# Reading the interface of a minibinder for a Corynebacterium transglycosylase

The target is a transglycosylase SLT domain-containing protein from Corynebacterium.

Target sequence: MEPPEAEKIPEVNTVSEWSKNRAEPYGIPERQLRAYAYAAWRVQADNGCQLGWPTLAAVGQVASDHGRAEGSVVGEDGLTSKPLRGLSIMNMPPLTVPDTDNAVTDGDATRDVAVGPMQIMPSRWEQHASSAEEGRKPNPDNIDDAALTAARIMCEAGNPTSPEGWDEGVKRFFHTPEAVKAVHHVAKELSR

Starting minibinder: GAEEIASKLNREQFGDLFMEFLEVQKRLRIARERGSSKRKVRRIRSKYDSIREILIAFLEQNQ

The predicted pose of the binder on its target:
Amino acid sequence: MEPPEAEKIPEVNTVSEWSKNRAEPYGIPERQLRAYAYAAWRVQADNGCQLGWPTLAAVGQVASDHGRAEGSVVGEDGLTSKPLRGLSIMNMPPLTVPDTDNAVTDGDATRDVAVGPMQIMPSRWEQHASSAEEGRKPNPDNIDDAALTAARIMCEAGNPTSPEGWDEGVKRFFHTPEAVKAVHHVAKELSR
Amino acid sequence: GAEEIASKLNREQFGDLFMEFLEVQKRLRIARERGSSKRKVRRIRSKYDSIREILIAFLEQNQ
Repeated sequence: MEPPEAEKIPEVNTVSEWSKNRAEPYGIPERQLRAYAYAAWRVQADNGCQLGWPTLAAVGQVASDHGRAEGSVVGEDGLTSKPLRGLSIMNMPPLTVPDTDNAVTDGDATRDVAVGPMQIMPSRWEQHASSAEEGRKPNPDNIDDAALTAARIMCEAGNPTSPEGWDEGVKRFFHTPEAVKAVHHVAKELSR
Repeated sequence: GAEEIASKLNREQFGDLFMEFLEVQKRLRIARERGSSKRKVRRIRSKYDSIREILIAFLEQNQ
């Protein structure tokens, strides 16, 4: 599948206006849009990775309805109002995360349960955990941290402007081709 | 029920149903946010639950 065309990343001081103008048409809360835009900007700035915010938003939609699954809400501080664990019906495949890592990112989850609004597997969280705010421990239930970590996971998987790299990145979150196609569809809708 | 319906789906139909699930999820959220009647919310919730059960059954049957 051809990856969604990358939208120009707004400058940091205009992200608030950009996200405000797009929240209503897309049905994505302004707060989460800022997180996706920041994460996309950050990986481009840090590593030259041209991952678009529509891909991040599509993953967030399929994973947890942008952190709103199970009656959760995302606060202005970026935190989901409750831990989000093992939400995706698309994470039911028999992929088992070995219990060999020392880190437990949420304190309440088993090591084989995806965590947070981006539904990141604990082993991948351990490898890539990134805080969007200096001096704060990365938190998988914080949309800024989750989106930035997800962006790093996808950028490590391959070049997101190529069909193969984009596909490999999304497969880090969803294991069925149908879920990957759903993410692609959502991302294309958001790229209009 | 859900297991019987799921056993009759091919992968294309499963994908279409998953897209419908995402749309119904959005409809349920909007209905709750707008304060829609309890009857309307229950109807959408029932559809949401029904689709979700079928999707889960399909995944269990097609590991």

Every structure and effect on binding here is a model's informed guess, and none has been measured.

## F to W at position 14, F to N at position 18

Both positions lie on the binder's second helix. F14 rests against target M90 and E178, and F18 against V62, M90, A179 and A182. Would these mutations hurt binding?

Result: Yes, they are predicted to hurt badly, and the starting design remains the running best.

The model cannot place this variant reliably. Polar asparagine probably suits the greasy patch under F18 poorly, though the bulky tryptophan could also be responsible.

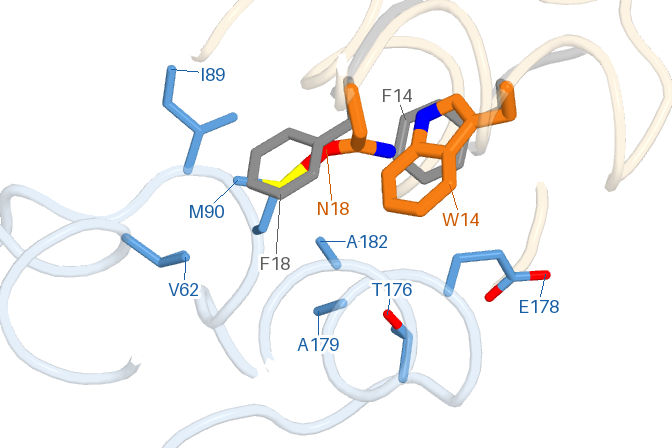
F18N and F14W near target V62, M90, E178 and A182, with old side chains gray, new ones orange and target residues blue. Each close-up shows one of several predicted models, with close polar atoms joined by dashes; the text counts only contacts that most of the models share.

## F to G at position 18, R to M at position 29

Binder F18 covers that nonpolar patch, while R29, farther along the helix, forms a salt bridge with target D65 beside the like-charged R68. How is affinity affected?

Result: Predicted affinity falls sharply, so neither mutation is kept.

No dependable binding arrangement emerges. Glycine would leave the patch bare and may loosen the helix, but the loss of the salt bridge comes with it.

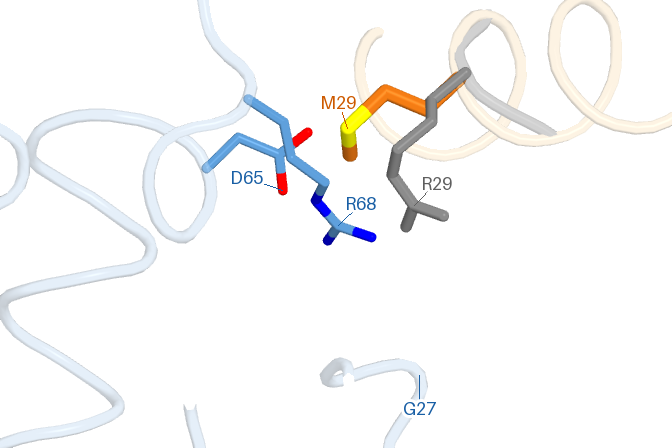
R29M, overlaid on the earlier pose, with target G27, D65 and R68.

## I to Y at position 56

On the binder's third helix, I56 leans on I89 in a target loop. Weaker or stronger with tyrosine?

Result: Stronger, by prediction. Y56 joins the running best.

Tyrosine keeps the same partner. Its broad ring may cover I89 better, although no new contact explains the gain.

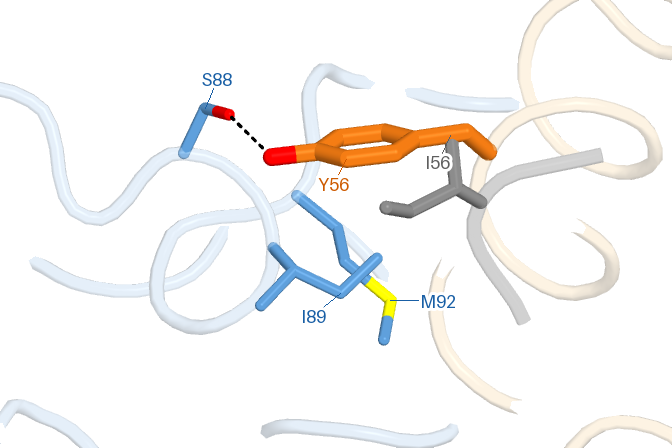
I56Y beside target S88, I89 and M92.

## F to Y at position 14, Q to R at position 25

Binder F14 lies against target E178, and Q25 only brushes D65 and A69. Is this pair favourable or unfavourable?

Result: Strongly favourable in the model, and both mutations carry forward.

Y14 stays against E178, while R25 hydrogen-bonds to the backbone of target Q61 and V62. Binder R52 also settles against I89, and Y56 against M92. Arginine's long reach and hydrogen-bond donors plausibly suit those backbone carbonyls, but this variant cannot divide the credit.

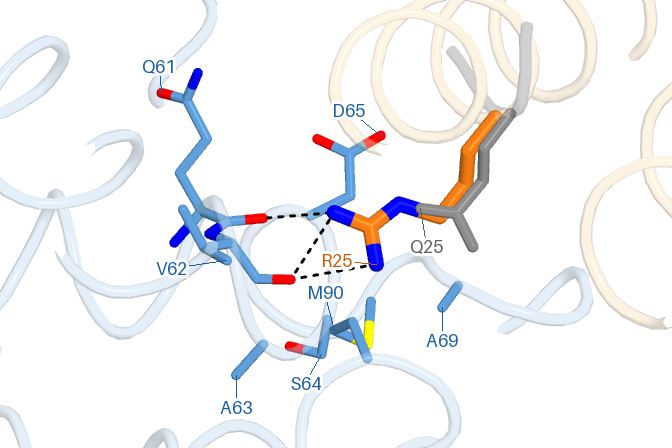
Q25R with target Q61 through D65, A69 and M90.

## R to G at position 29

Binder R29 still pairs with target D65 and presses against the positive R68. Would removing its side chain hurt?

Result: No, the model expects no real effect. The running best keeps R29.

Glycine only grazes those residues, and binder R52 leaves I89. Meanwhile, binder M19 meets H185, R25 meets D65, and K26 hydrogen-bonds to the backbone of target Y26. These gains, with relief from repulsion by R68, may offset the lost salt bridge.

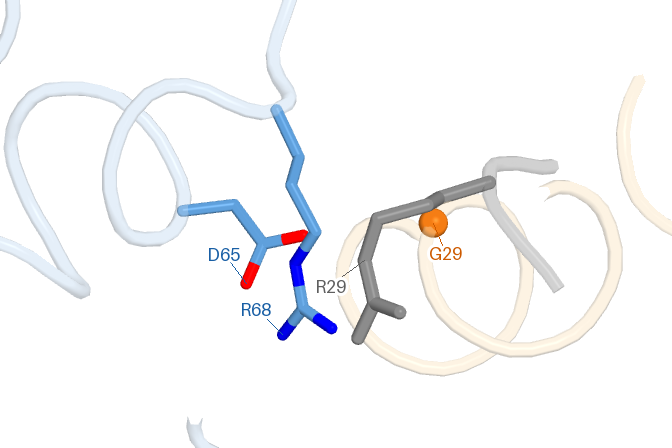
R29G next to target D65 and R68.

## L to Q at position 22, E to K at position 33

Binder L22 lightly touches target V62, M90 and A182, while E33 has no lasting partner. What happens to affinity?

Result: Computed affinity drops steeply, and the variant is set aside.

Q22 skims Q61, V62 and M90, and K33 finds no steady partner. Binder R25 gains contact with D65, but R29 no longer nestles against it, and Y56 loses M92. A polar amide in nonpolar surroundings is a plausible cause, though the charge reversal may contribute.

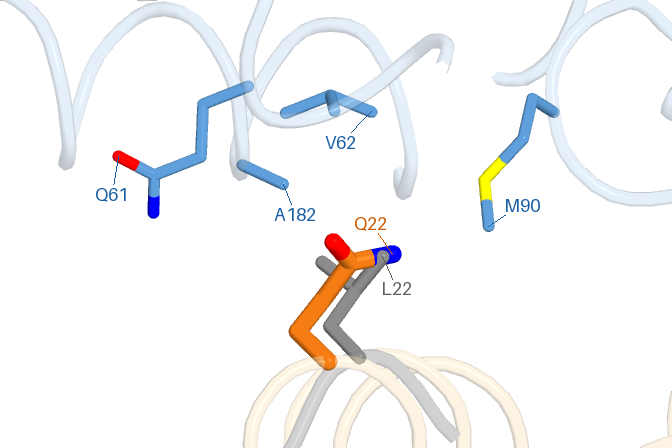
L22Q among target Q61, V62, M90 and A182.

## L to K at position 59

On the binder's third helix, L59 makes glancing contact with target I89, M92 and T176. Does lysine make the binder weaker or stronger?

Result: Weaker, according to the model, so L59 stays.

K59 holds no steady contact, and binder Y56 loses M92. This largely hydrophobic edge probably offers little to a charged side chain.

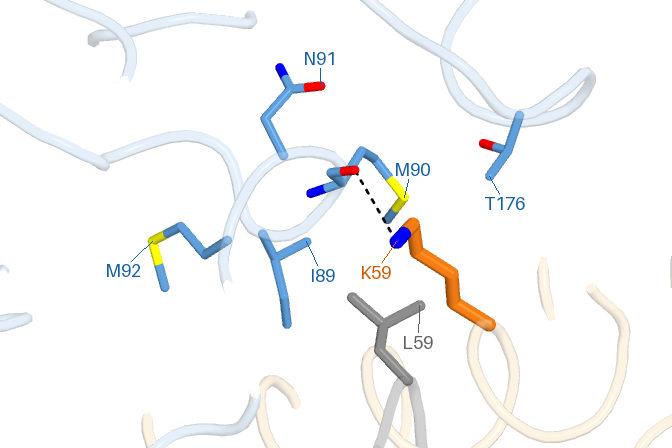
L59K near target I89, M90, M92 and T176.

## R to Q at position 25, E to F at position 33

Binder R25 hydrogen-bonds to the backbone of target Q61 and V62, and E33 has no consistent contact. Do these mutations favour binding?

Result: They are predicted to be very unfavourable, and both are dropped.

The model finds no convincing placement. The shorter glutamine probably cannot reproduce arginine's bonds. Earlier designs did dock with Q25, however, so F33 may add to the damage.

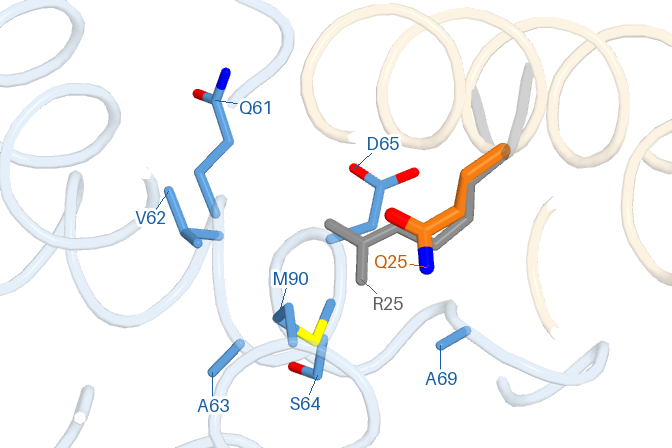
R25Q, overlaid on the earlier pose, with target Q61, V62 and D65.

## L to M at position 22, R to E at position 52

Binder L22 sits loosely by target V62, M90 and A182, and R52, on the third helix, lies against I89. Would this pair hurt binding?

Result: No, little change is predicted. The running best stands.

M22 fits against V62, E52 only brushes I89, and binder R25 gains contact with D65. Methionine seems an adequate nonpolar stand-in, and the charge at 52 appears unimportant, unless the effects cancel.

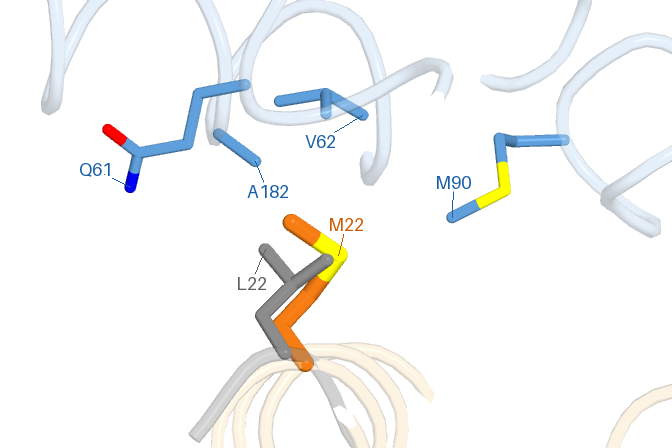
L22M with target Q61, V62, M90 and A182.

## F to M at position 18, L to T at position 59

Binder F18 contacts target V62, M90, E178, A179 and A182, while L59 grazes I89, M92 and T176. What is the effect on affinity?

Result: None is discernible in the prediction, and neither mutation is adopted.

M18 retains M90, E178 and A179, and T59 just reaches M90. Binder R11 moves snugly against E178 and R25 against D65, while Y56 loses M92. Unlike asparagine or glycine, methionine offers a sizeable greasy side chain, which may be the main requirement at 18.

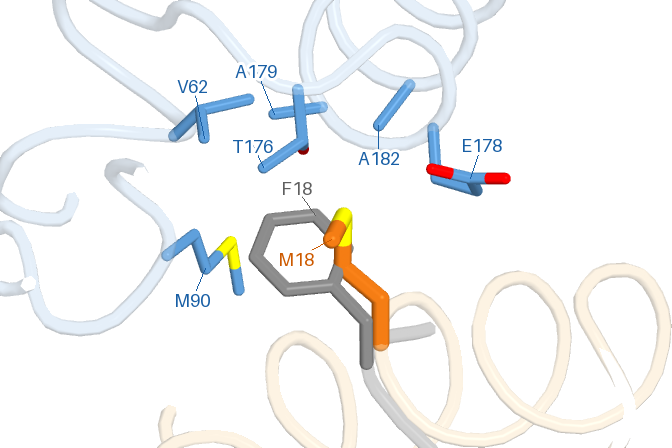
F18M facing target V62, M90, E178, A179 and A182.

## R to H at position 29, L to A at position 59

Binder R29 sits against target D65 and R68, forming a salt bridge with the former, and L59 skirts I89, M92 and T176. Weaker or stronger with these replacements?

Result: Much weaker, as modelled. The running best is unchanged.

The binder shifts, leaving A59 faintly touching P93 and P94 and Y56 away from M92. H29 touches R68 and hydrogen-bonds to D65, binder E33 forms a salt bridge with R68, and M19 and R25 gain contacts. These gains do not explain the decline, which may reflect poorer anchoring of the third helix.

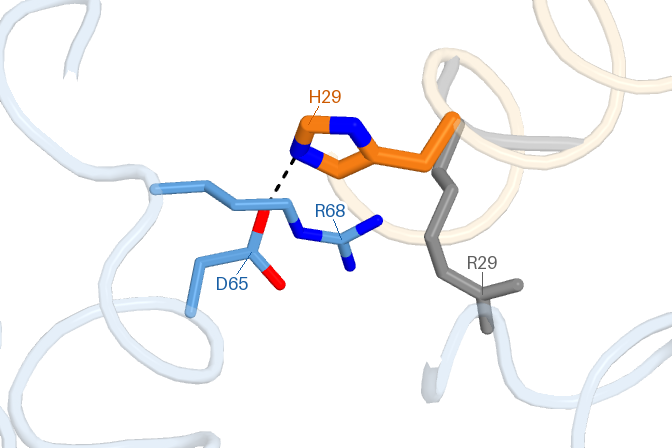
R29H near target D65 and R68, with the old binder overlaid on the new pose.

## R to E at position 29, Y to W at position 48

Binder R29 pairs with target D65, and Y48, on the third helix, barely reaches E70. Is this combination favourable or unfavourable?

Result: Highly unfavourable, by prediction, so it goes no further.

The variant has no trustworthy docked position. Since glycine is tolerated at 29, losing arginine is unlikely to be the whole explanation. Glutamate may repel D65, or tryptophan may fit poorly.

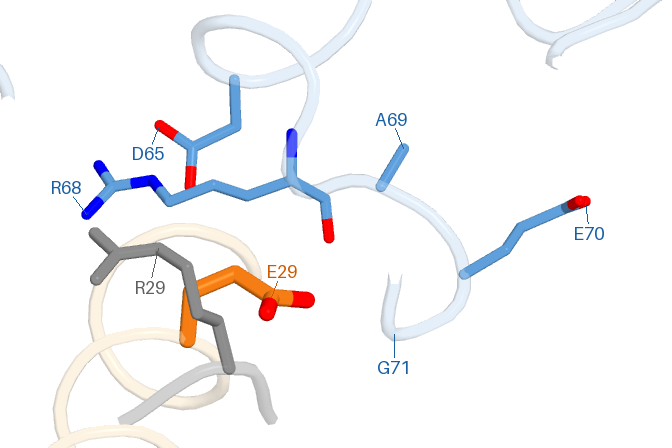
R29E beside target D65, R68 and E70.

## R to E at position 25

Binder R25 donates hydrogen bonds to the backbone of target Q61 and V62. Would glutamate hurt binding?

Result: Yes, the predicted harm is large. R25 is retained.

The model cannot settle on a complex. Glutamate cannot donate those bonds and would bring negative charge near D65, either of which could explain the loss.

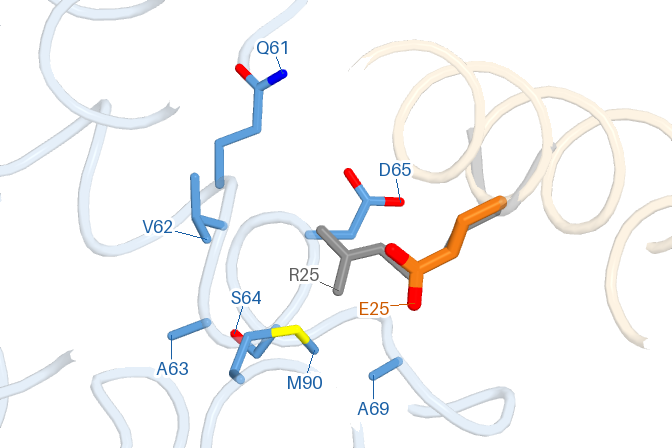
R25E with target Q61, V62, S64 and D65.

## R to Y at position 11, L to K at position 22

Binder R11 forms a salt bridge with target E178, and L22 lies lightly against V62, M90 and A182. How does affinity respond?

Result: It is expected to fall heavily, and the variant is discarded.

The binder's placement becomes uncertain. Tyrosine removes a charge pair and lysine brings charge to a nonpolar surface, so either could be responsible.

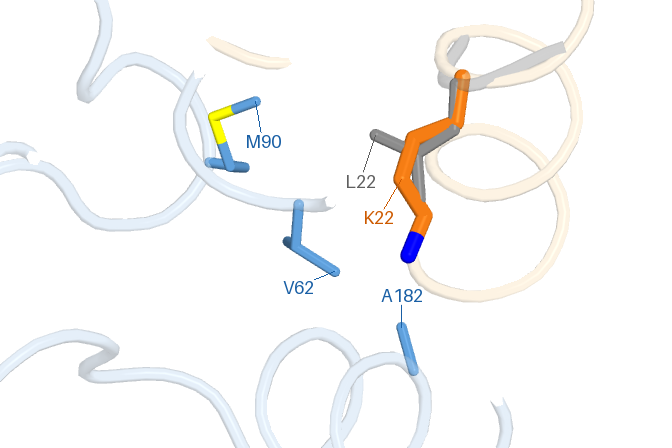
L22K, overlaid on the earlier pose, with target V62, M90 and A182.

## R to K at position 25

Lysine preserves the positive charge of binder R25, which bonds to the backbone of target Q61 and V62. Is the binder weaker or stronger?

Result: Far weaker in the model, so arginine stays.

No reliable complex is found, suggesting that charge alone is insufficient. Arginine's flat guanidinium group can probably span backbone carbonyls in a way that the tips of lysine, glutamine and glutamate cannot.

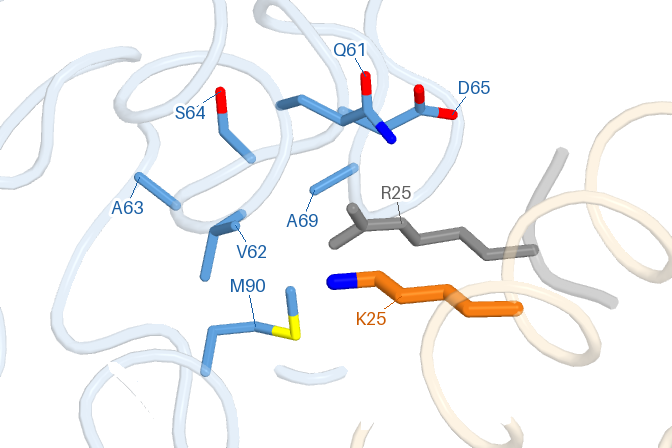
R25K with target Q61, V62, S64 and D65.

## R to K at position 11, L to A at position 55

Binder R11 pairs with target E178, while L55, on the third helix, grazes I89. Are these mutations favourable for binding?

Result: They are computed to be strongly unfavourable, and neither is kept.

K11 only brushes E178, while A55 sits against I89 despite its smaller size. The lost salt bridge is a likely cause, but trimming leucine could also disturb the binder's own packing.

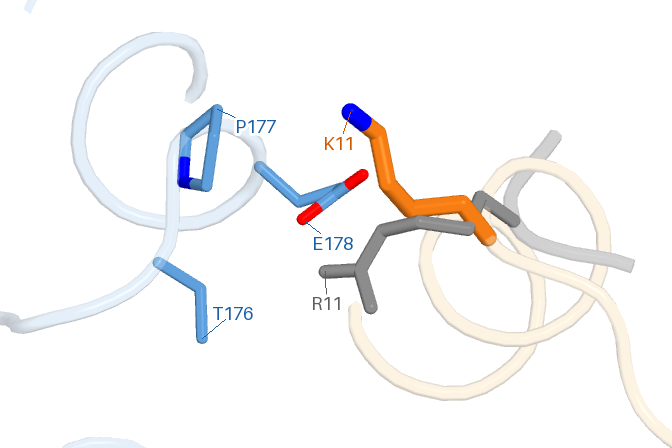
R11K near target T176, P177 and E178.

## F to W at position 21, R to G at position 29

On the binder's second helix, F21 rests against target I89 and M90, and R29 contacts D65 and R68. Would this pair hurt binding?

Result: No, it is predicted to help. This variant becomes the running best.

W21 lies against I89, and G29 only skims D65 and R68. As with glycine alone, binder M19, R25 and K26 gain contacts while R52 loses I89. That earlier variant looks neutral, which points to tryptophan as the source of the gain. Its larger ring may cover I89 better, though the contacts do not establish this.

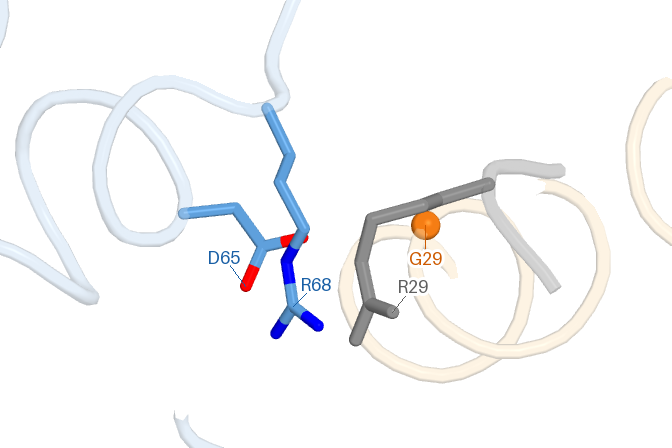
R29G alongside target D65 and R68.

## What this target wants from a binder

The best design overall carries Y14, W21, R25, G29 and Y56. It is predicted to bind far better than the start, with a confidently modelled interface.

Final sequence: GAEEIASKLNREQYGDLFMEWLEVRKRLGIARERGSSKRKVRRIRSKYDSIREILYAFLEQNQ

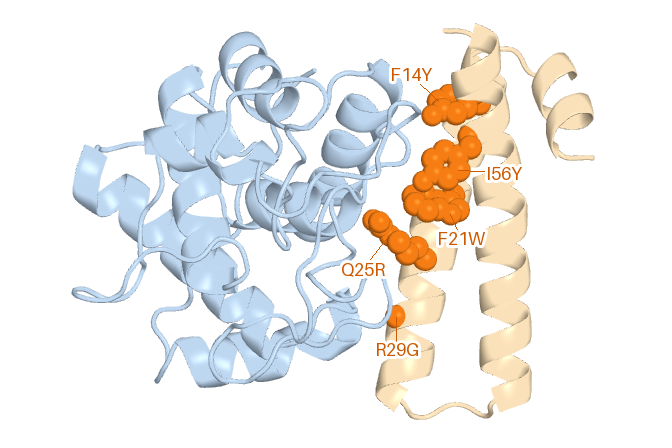
The final complex, with the target pale blue, the binder pale orange and side chains that differ from the start as orange spheres.

The predictions favour arginine at binder position 25 most clearly, bonded to the backbone of target Q61 and V62. Next to it, binder K26 hydrogen-bonds to target Q61 and the backbone of Y26. At opposite ends of the second helix's contact face, binder R11 pairs with target E178 and E33 with R68. Both arginines look worth keeping, although R11 is only ever changed alongside another residue.

The models also favour hydrophobic coverage. Binder F18, M19 and L22 cover target V62, A179, A182 and H185, with Y14 against E178. Methionine appears tolerable at 18 and 22. Target I89 is surrounded by binder F18, W21, L55, Y56 and L59, and larger aromatic side chains are preferred at 21 and 56.

The predictions argue against lysine or glutamate at 25 and lysine at 59. Less directly, they discourage polar residues at 18 and 22 and glycine at 18. Position 29 can do without its salt bridge, but glycine is the only replacement tried there that comes without a large predicted loss.